Designing a Minibinder for an ACT Domain-Containing Protein from Eubacterium

A leucine on a beta strand of the target, an ACT domain-containing protein from Eubacterium, offers a binder both a backbone for hydrogen bonding and a nonpolar side chain for packing. The starting design, a 63-residue minibinder, uses both.

Target sequence: MALKQLTVFLENKEGHLNDVLKTLADNDVNIIVAALAESADFGILRMIVPEPEKAREILKNADFSAKLTEVLCVSVPHKAGSLAKTLKVLADANVNVEYMYAFSSGINAAAVIKTKNVNVATKVLESEGFEFWDEEKIKDISEQ

Starting binder sequence: SKPVNILFEVKGITYTLHMTDDGLRLTTPDPNADPKEMDKILKFFEDLFDGKVALSELSKRFN

Structure prediction before any mutation:
């Protein structure tokens, strides 16, 4: 149950992040969640959006460096220890998590998980009763 | 008019930057967060979106 994350590589120059966000807003792209990471030479903006292929094309046409990255979006019951359990289940199955970020949407919460072992991660989490968000769920949330 | 929420991490503490039409707000559920440092982080993002600083300054100033 993989989703496509919109991944934007940010140059180390003033206003670049603002320009990306403005371009998306001007094209009516709703951002469900964003996560900002920094490496030595650039920033990385990771976003979940309702129509990721369209959003990537919008950014490409505006000369931004954008790609689609395969991720899992896992429903995490709202509160204490739920995220830690998710990570423990994956660790016990020897699934390497490259990165993860968690967010809330109304009364629901979810984690976005990047791993090279998507099929293994999916099977392990399904066997433990976890629920995934798909693109239809993301669109429904965006329209709320 | 849609709010944008941006997650990031400083010194192991996860923050949410809330961007609305009314401006920027910074929150975190972490009880260990220092309010004085949060004020400085918020000021940094205000400067970032005003075009006064580069994103690389986040890690340099706060990590």
């Amino acid at each position: 149950m993989a989703l496509k994350q919109l991944t934007v590589f940010l140059e180390n120059k003033e206003g670049h992040l603002n320009d990306v966000l403005k371009t998306l807003a001007d094209n009516d792209v709703n951002i469900i969640v964003a996560a900002l990471a920094e490496s030595a030479d650039f920033g990385i903006l990771r976003m979940i959006v309702p129509e990721p292929e369209k959003a990537r094309e919008i950014l490409k046409n505006a000369d931004f460096s954008a790609k689609l990255t395969e991720v899992l979006c896992v429903s995490v019951p709202h509160k204490a220890g739920s995220l830690a359990k998710t990570l423990k289940v994956l660790a016990d199955a020897n699934v390497n998590v490259e990165y993860m970020y968690a967010f809330s949407s109304g009364i629901n919460a979810a984690a976005v998980i990047k791993t090279k072992n998507v099929n293994v991660a999916t099977k392990v989490l399904e066997s433990e009763g976890f629920e995934f968000w798909d693109e239809e769920k993301i669109k429904d949330i965006s329209e709320q | 008019s849609k709010p944008v929420n941006i997650l990031f991490e400083v010194k192991g503490i996860t923050y949410t930057l809330h961007m609305t039409d009314d401006g920027l707000r910074l929150t975190t559920p972490d009880p260990n967060a220092d309010p004085k440092e949060m004020d400085k982080i918020l000021k940094f993002f205000e400067d970032l979106f005003d075009g006064k600083v580069a994103l690389s300054e986040l890690s340099k100033r706060f990590n």

That leucine is L36. The binder's first strand pairs with the target backbone at A34 and L36, its first helix rests against target L17, N18, L21 and L36, and the following loop and second helix reach target N12, L36 and E38. All structures and binding outcomes here are computed predictions, with no measured affinities behind them. Each design makes one substitution in the current lead, the best binder so far.

1. Problem: What does F45R, in the binder's first helix, do to the starting design? Solution: Computed binding goes down sharply. F45 lies against target L36, whereas the arginine design cannot be placed reliably on the target. A charged group is probably hard to accommodate beside this leucine. The starting design remains the current lead.

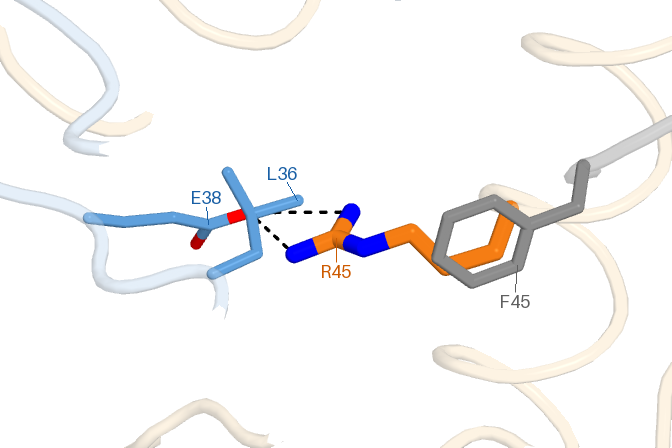
F45R beside target L36 and E38, with the old side chain in gray, the new one in orange and target residues in blue. These views use one predicted model apiece and draw its polar contacts as dashes; the description keeps to bonds found in a majority of the models.

2. Problem: How does F45M fare at the same position? Solution: Predicted binding is about the same. Methionine gives up steady contact with target L36, and binder S56 loses its backbone hydrogen bond to target N12. Meanwhile, binder L48 meets target L17 and binder A54 meets target E14, which may compensate. The aromatic ring appears dispensable, but the current lead keeps F45.

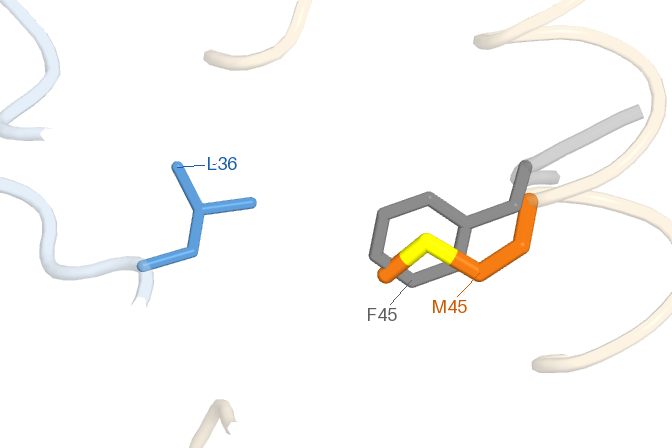
F45M shown with target L36.

3. Problem: What follows from F49M, further along the first helix? Solution: This substitution is predicted to improve binding. F49 touches L17, N18 and L21 on a target helix. Methionine lets go of L21, keeps the others and adds a hydrogen bond to N18 involving the backbone. Binder L7 also gains packing against target V33 and Y101, so a flexible side chain may let the binder settle more comfortably. F49M is carried forward.

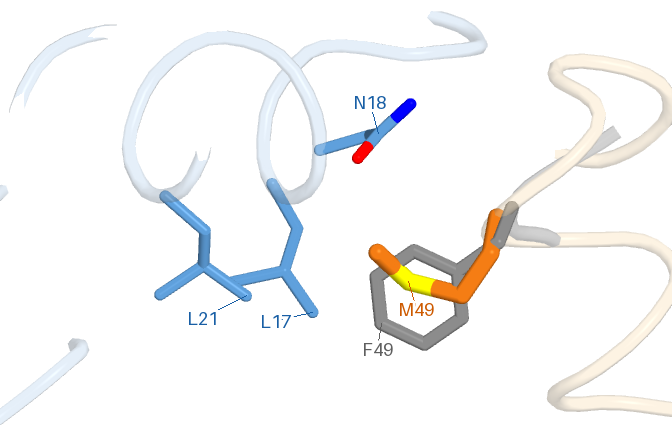
F49M with target L17, N18 and L21.

4. Problem: How does the current lead respond to L7K in its first strand? Solution: Predicted binding is far weaker. L7 nestles against target V33, A35 and Y101 while its backbone bonds to that of A34 and L36. With lysine, no dependable bound arrangement emerges. Burying a charge in this largely nonpolar patch likely upsets the strand pairing too, and L7 stays.

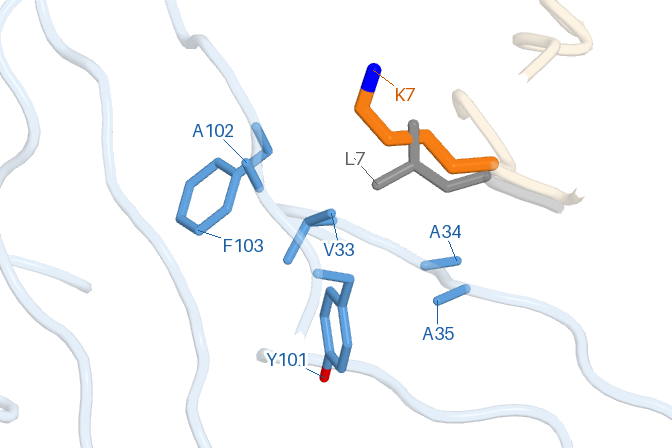
L7K among target V33, A34, A35, Y101, A102 and F103.

5. Problem: What is the effect of A54K, in the loop between the binder's helices? Solution: Computed binding goes up greatly. In the current lead, alanine touches target N12 and K13. Lysine keeps these contacts and extends to E14. Its length and positive charge plausibly suit that acidic residue, although the modelled contact is packing, with no salt bridge identified. The current lead now carries F49M/A54K.

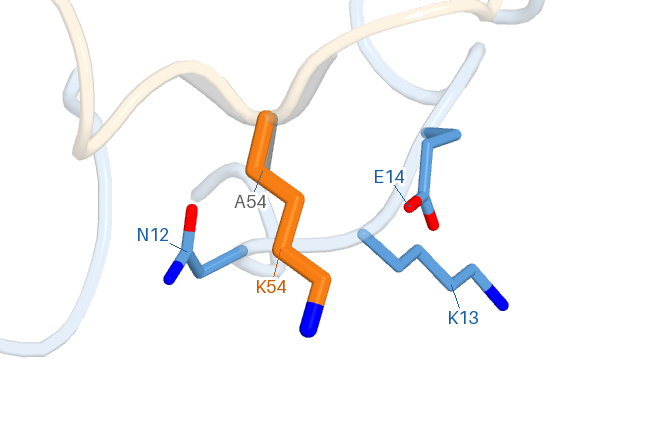
A54K beside target N12, K13 and E14.

6. Problem: What happens when K54E reverses the charge there? Solution: The substitution is predicted to impair binding severely. Glutamate still meets target N12 and K13 but loses E14, and a new contact between binder L55 and target L10 does not make up the difference. Repulsion between the glutamates is a reasonable inference. K54 is retained.

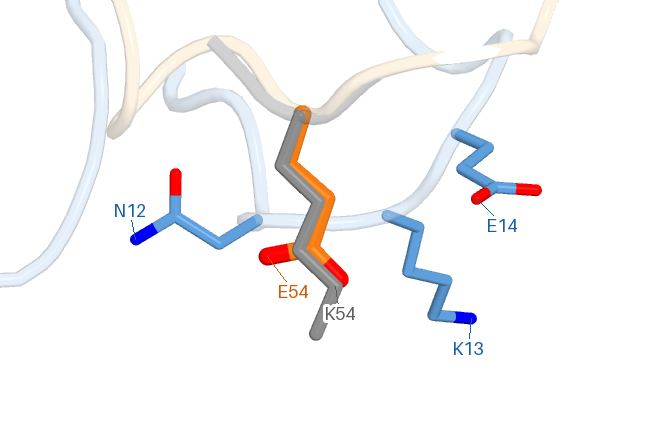
K54E with target N12, K13 and E14.

7. Problem: How does L55T, at the start of the second helix, affect the design? Solution: Computed binding drops steeply. Both leucine and threonine touch target L36, but with threonine the neighbouring binder S56 loses its backbone hydrogen bond to target N12. The shorter, more polar side chain may fill the space poorly and shift the start of the helix. The current lead keeps L55.

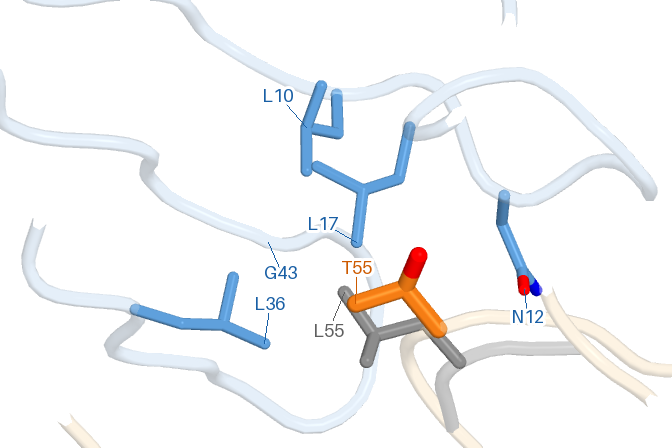
L55T among target L10, N12, L17, L36 and G43.

8. Problem: What does V53P do in the loop before that helix? Solution: Predicted binding is weaker. Valine and proline alike only graze target E14, so the contacts do not explain the decline. Proline restricts the backbone and removes an amide hydrogen, which could disturb the loop that presents binder K54. V53 stays.

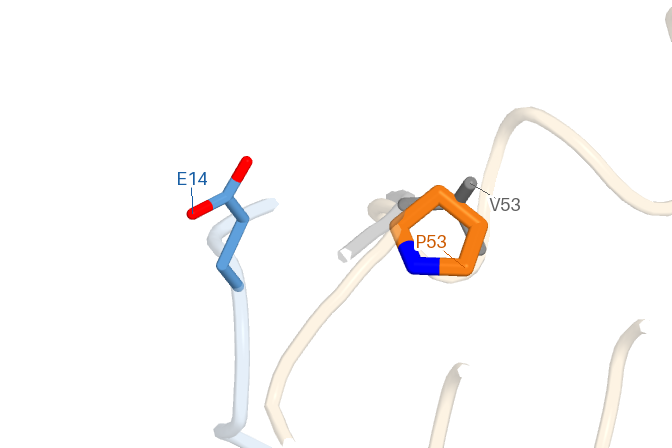
V53P near target E14.

9. Problem: How does the loop substitution K54T compare with the current lead? Solution: Computed binding goes down by a wide margin. Threonine keeps contact with target N12, K13 and E14 and even adds a hydrogen bond to N12, so the contacts alone do not account for the result. Merely touching E14 seems insufficient, and lysine's charge or long chain may be what matters. The substitution is dropped.

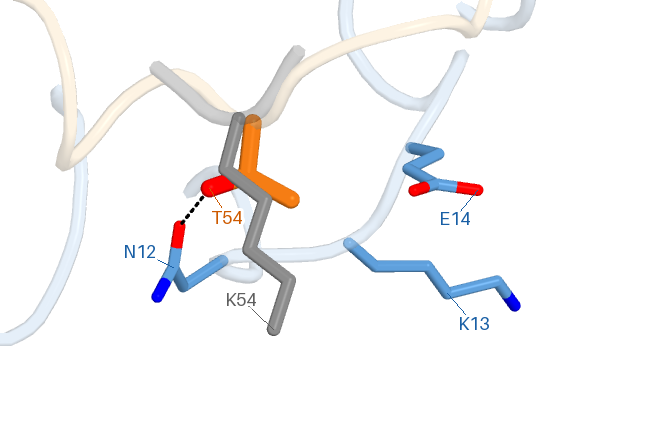
K54T alongside target N12, K13 and E14.

10. Problem: What comes of S56E, early in the second helix? Solution: Predicted binding is much weaker. Serine hydrogen-bonds to target N12 through both backbone and side chain. Glutamate keeps the backbone bond but otherwise just leans on N12, while binder L55 gains contact with target L10. Losing the small hydroxyl's bond is a likely cost, and nearby target E38 may repel the new charge. S56 remains.

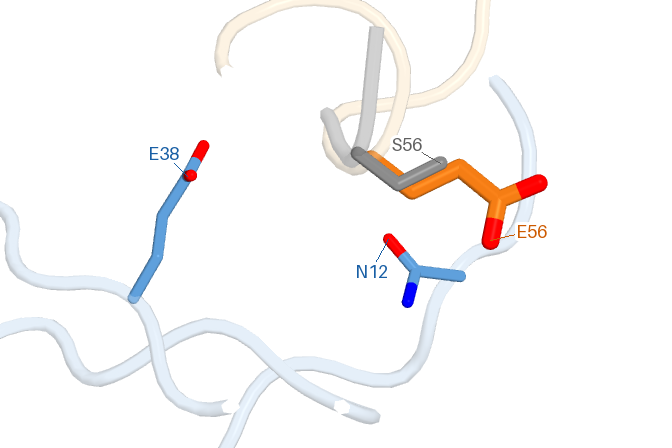
S56E with target N12 and E38.

11. Problem: What does F8S do in the binder's first strand? Solution: It is predicted to impair binding greatly. F8 makes only glancing contact with target L36, yet the serine design has no trustworthy placement on the target. So slight a contact hardly explains this, and the ring may instead support the binder's own structure. The current lead is unchanged.

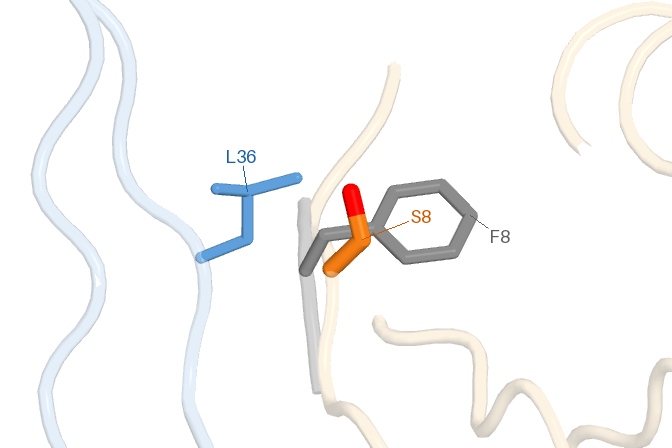
F8S near target L36.

12. Problem: How does F8L fare at that strand position? Solution: Computed binding again falls a long way. Leucine brushes target L36 just as phenylalanine does, leaving no visible cause at the interface. Nonpolar character alone appears insufficient here, which suggests that the ring's particular shape matters. F8 is kept.

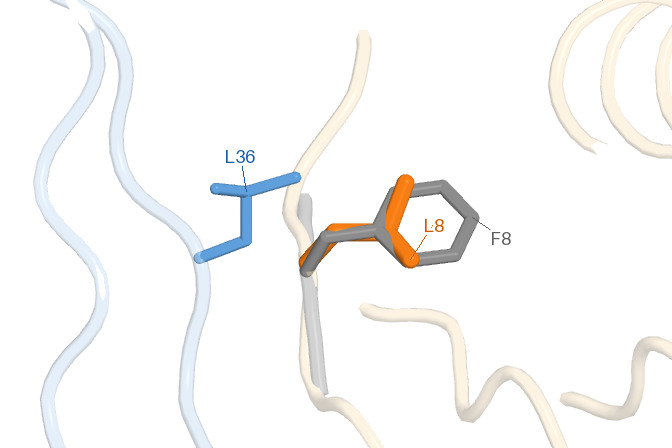
F8L shown with target L36.

13. Problem: What is the effect of S56V in the second helix? Solution: Predicted binding is far weaker. Valine rests against target N12 and D41 but forms none of serine's hydrogen bonds to N12. Together with S56E, this suggests that packing is a poor replacement for a well-placed hydroxyl on this polar part of the target. Serine stays.

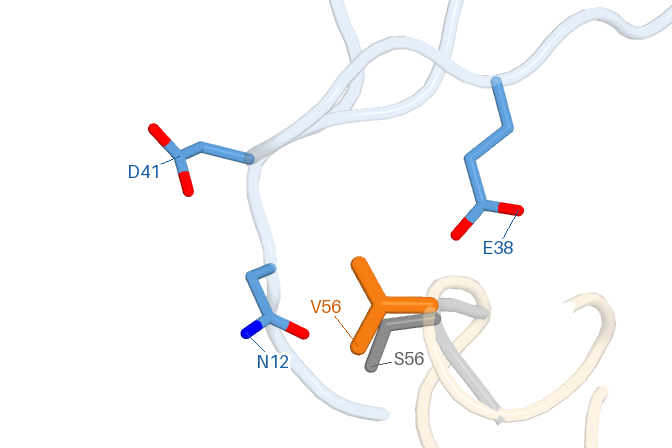
S56V beside target N12, E38 and D41.

14. Problem: What happens with F8A in the first strand? Solution: Computed binding goes down, though less than with serine or leucine. Contact with target L36 stays marginal, but binder M49 loses its packing and hydrogen bond with target N18. This distant effect fits a structural role for F8, although neither size nor contacts explain why alanine costs less than the other replacements. The current lead retains F8.

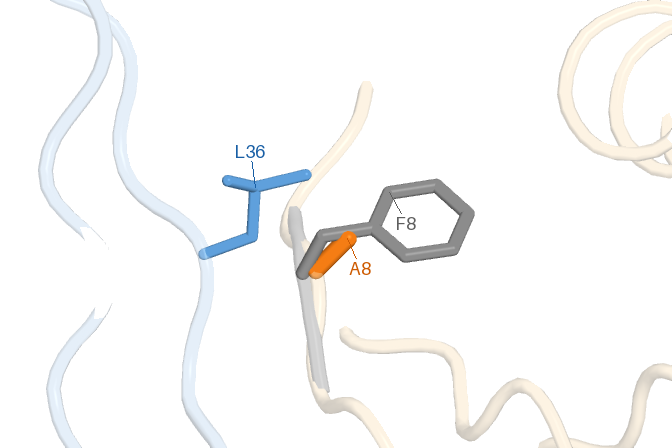
F8A near target L36.

15. Problem: How does P29A, in a loop ahead of the first helix, affect the design? Solution: Predicted binding is essentially unchanged. Neither proline nor alanine makes lasting contact with the target, and the loop apparently does not depend on proline's rigidity here. The substitution is not carried forward.

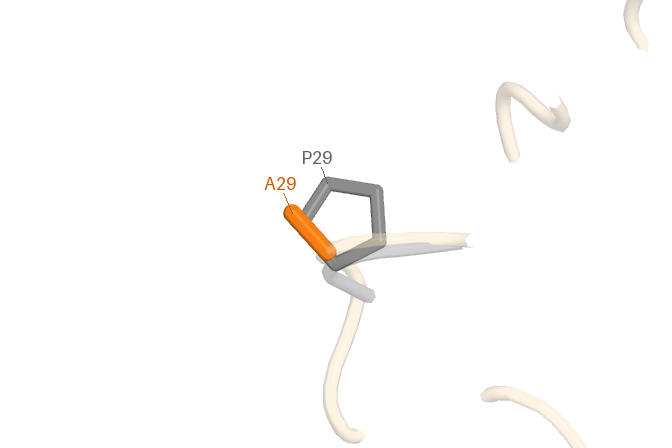
P29A, with no target residue close enough to be drawn.

16. Problem: What follows from K54S in the loop between the helices? Solution: Computed binding goes down heavily. Serine touches target N12 and K13 but no longer reaches E14, and binder L7 loses its packing against target V33 and Y101. Alanine, glutamate, threonine and serine all trail lysine, consistent with a preference for a long, positive side chain. K54 stays.

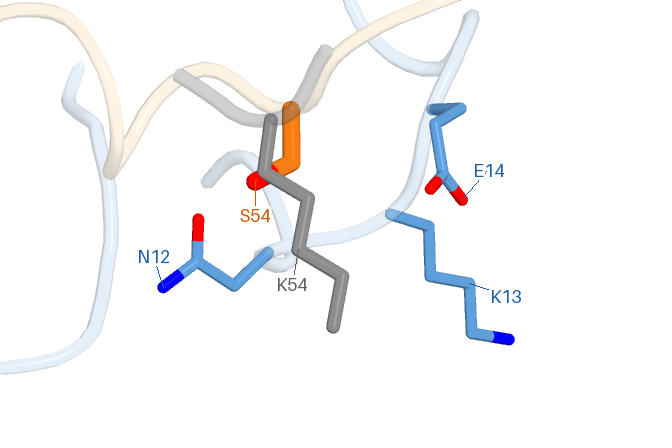
K54S with target N12, K13 and E14.

17. Problem: What does L58F do in the second helix? Solution: It is predicted to impair binding severely. Leucine scarcely reaches target E38, whereas phenylalanine presses against it, and binder L55 gains contact with target L10. Added contact need not be favorable: a bulky ring may crowd the helix or screen the acidic group from water. L58 is retained.

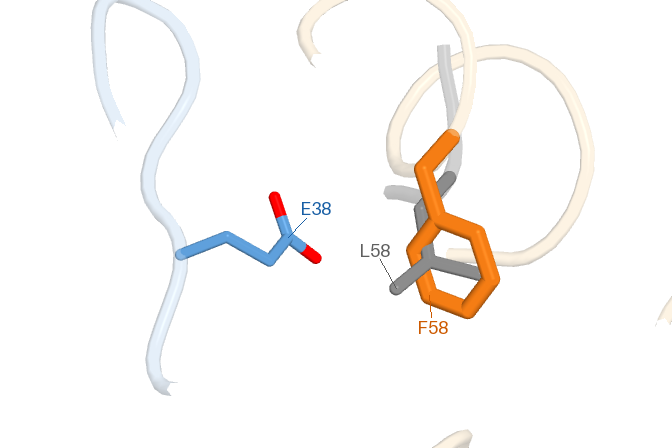
L58F beside target E38.

The best design overall is F49M/A54K, with far stronger predicted binding than the starting design and a confidently modelled interface.

Final binder sequence: SKPVNILFEVKGITYTLHMTDDGLRLTTPDPNADPKEMDKILKFFEDLMDGKVKLSELSKRFN

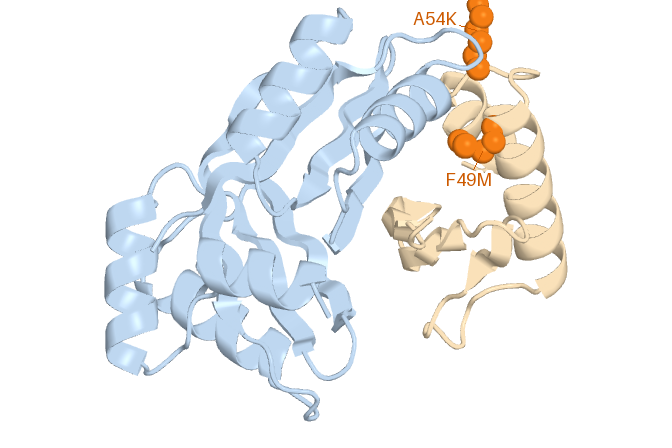
The whole final complex, with the target in pale blue, the binder in pale orange and the side chains changed by F49M/A54K as orange spheres.

Against this target, the predictions favor a paired strand flanked by nonpolar side chains. Binder N5 and L7 supply the backbone hydrogen bonds to target A34 and L36, and the leucine at position 7 also covers target V33, A35 and Y101. Binder F45 and L55 meet target L36, with methionine tolerated at 45, and flexible methionine is preferred to phenylalanine at 49, against target L17 and N18. Binder K2, V4, I6 and M19 add contacts whose side-chain preferences are untested.

At the target's polar loop, N12 to E14, the predictions favor long, positive lysine at binder position 54 and small, hydrogen-bonding serine at 56. They also favor keeping phenylalanine at 8, despite its slight contact with the target. The binder changes they argue against are positive charge at 7 or 45, short or acidic residues at 54, threonine at 55, glutamate or valine at 56, proline at 53 and a bulky ring at 58.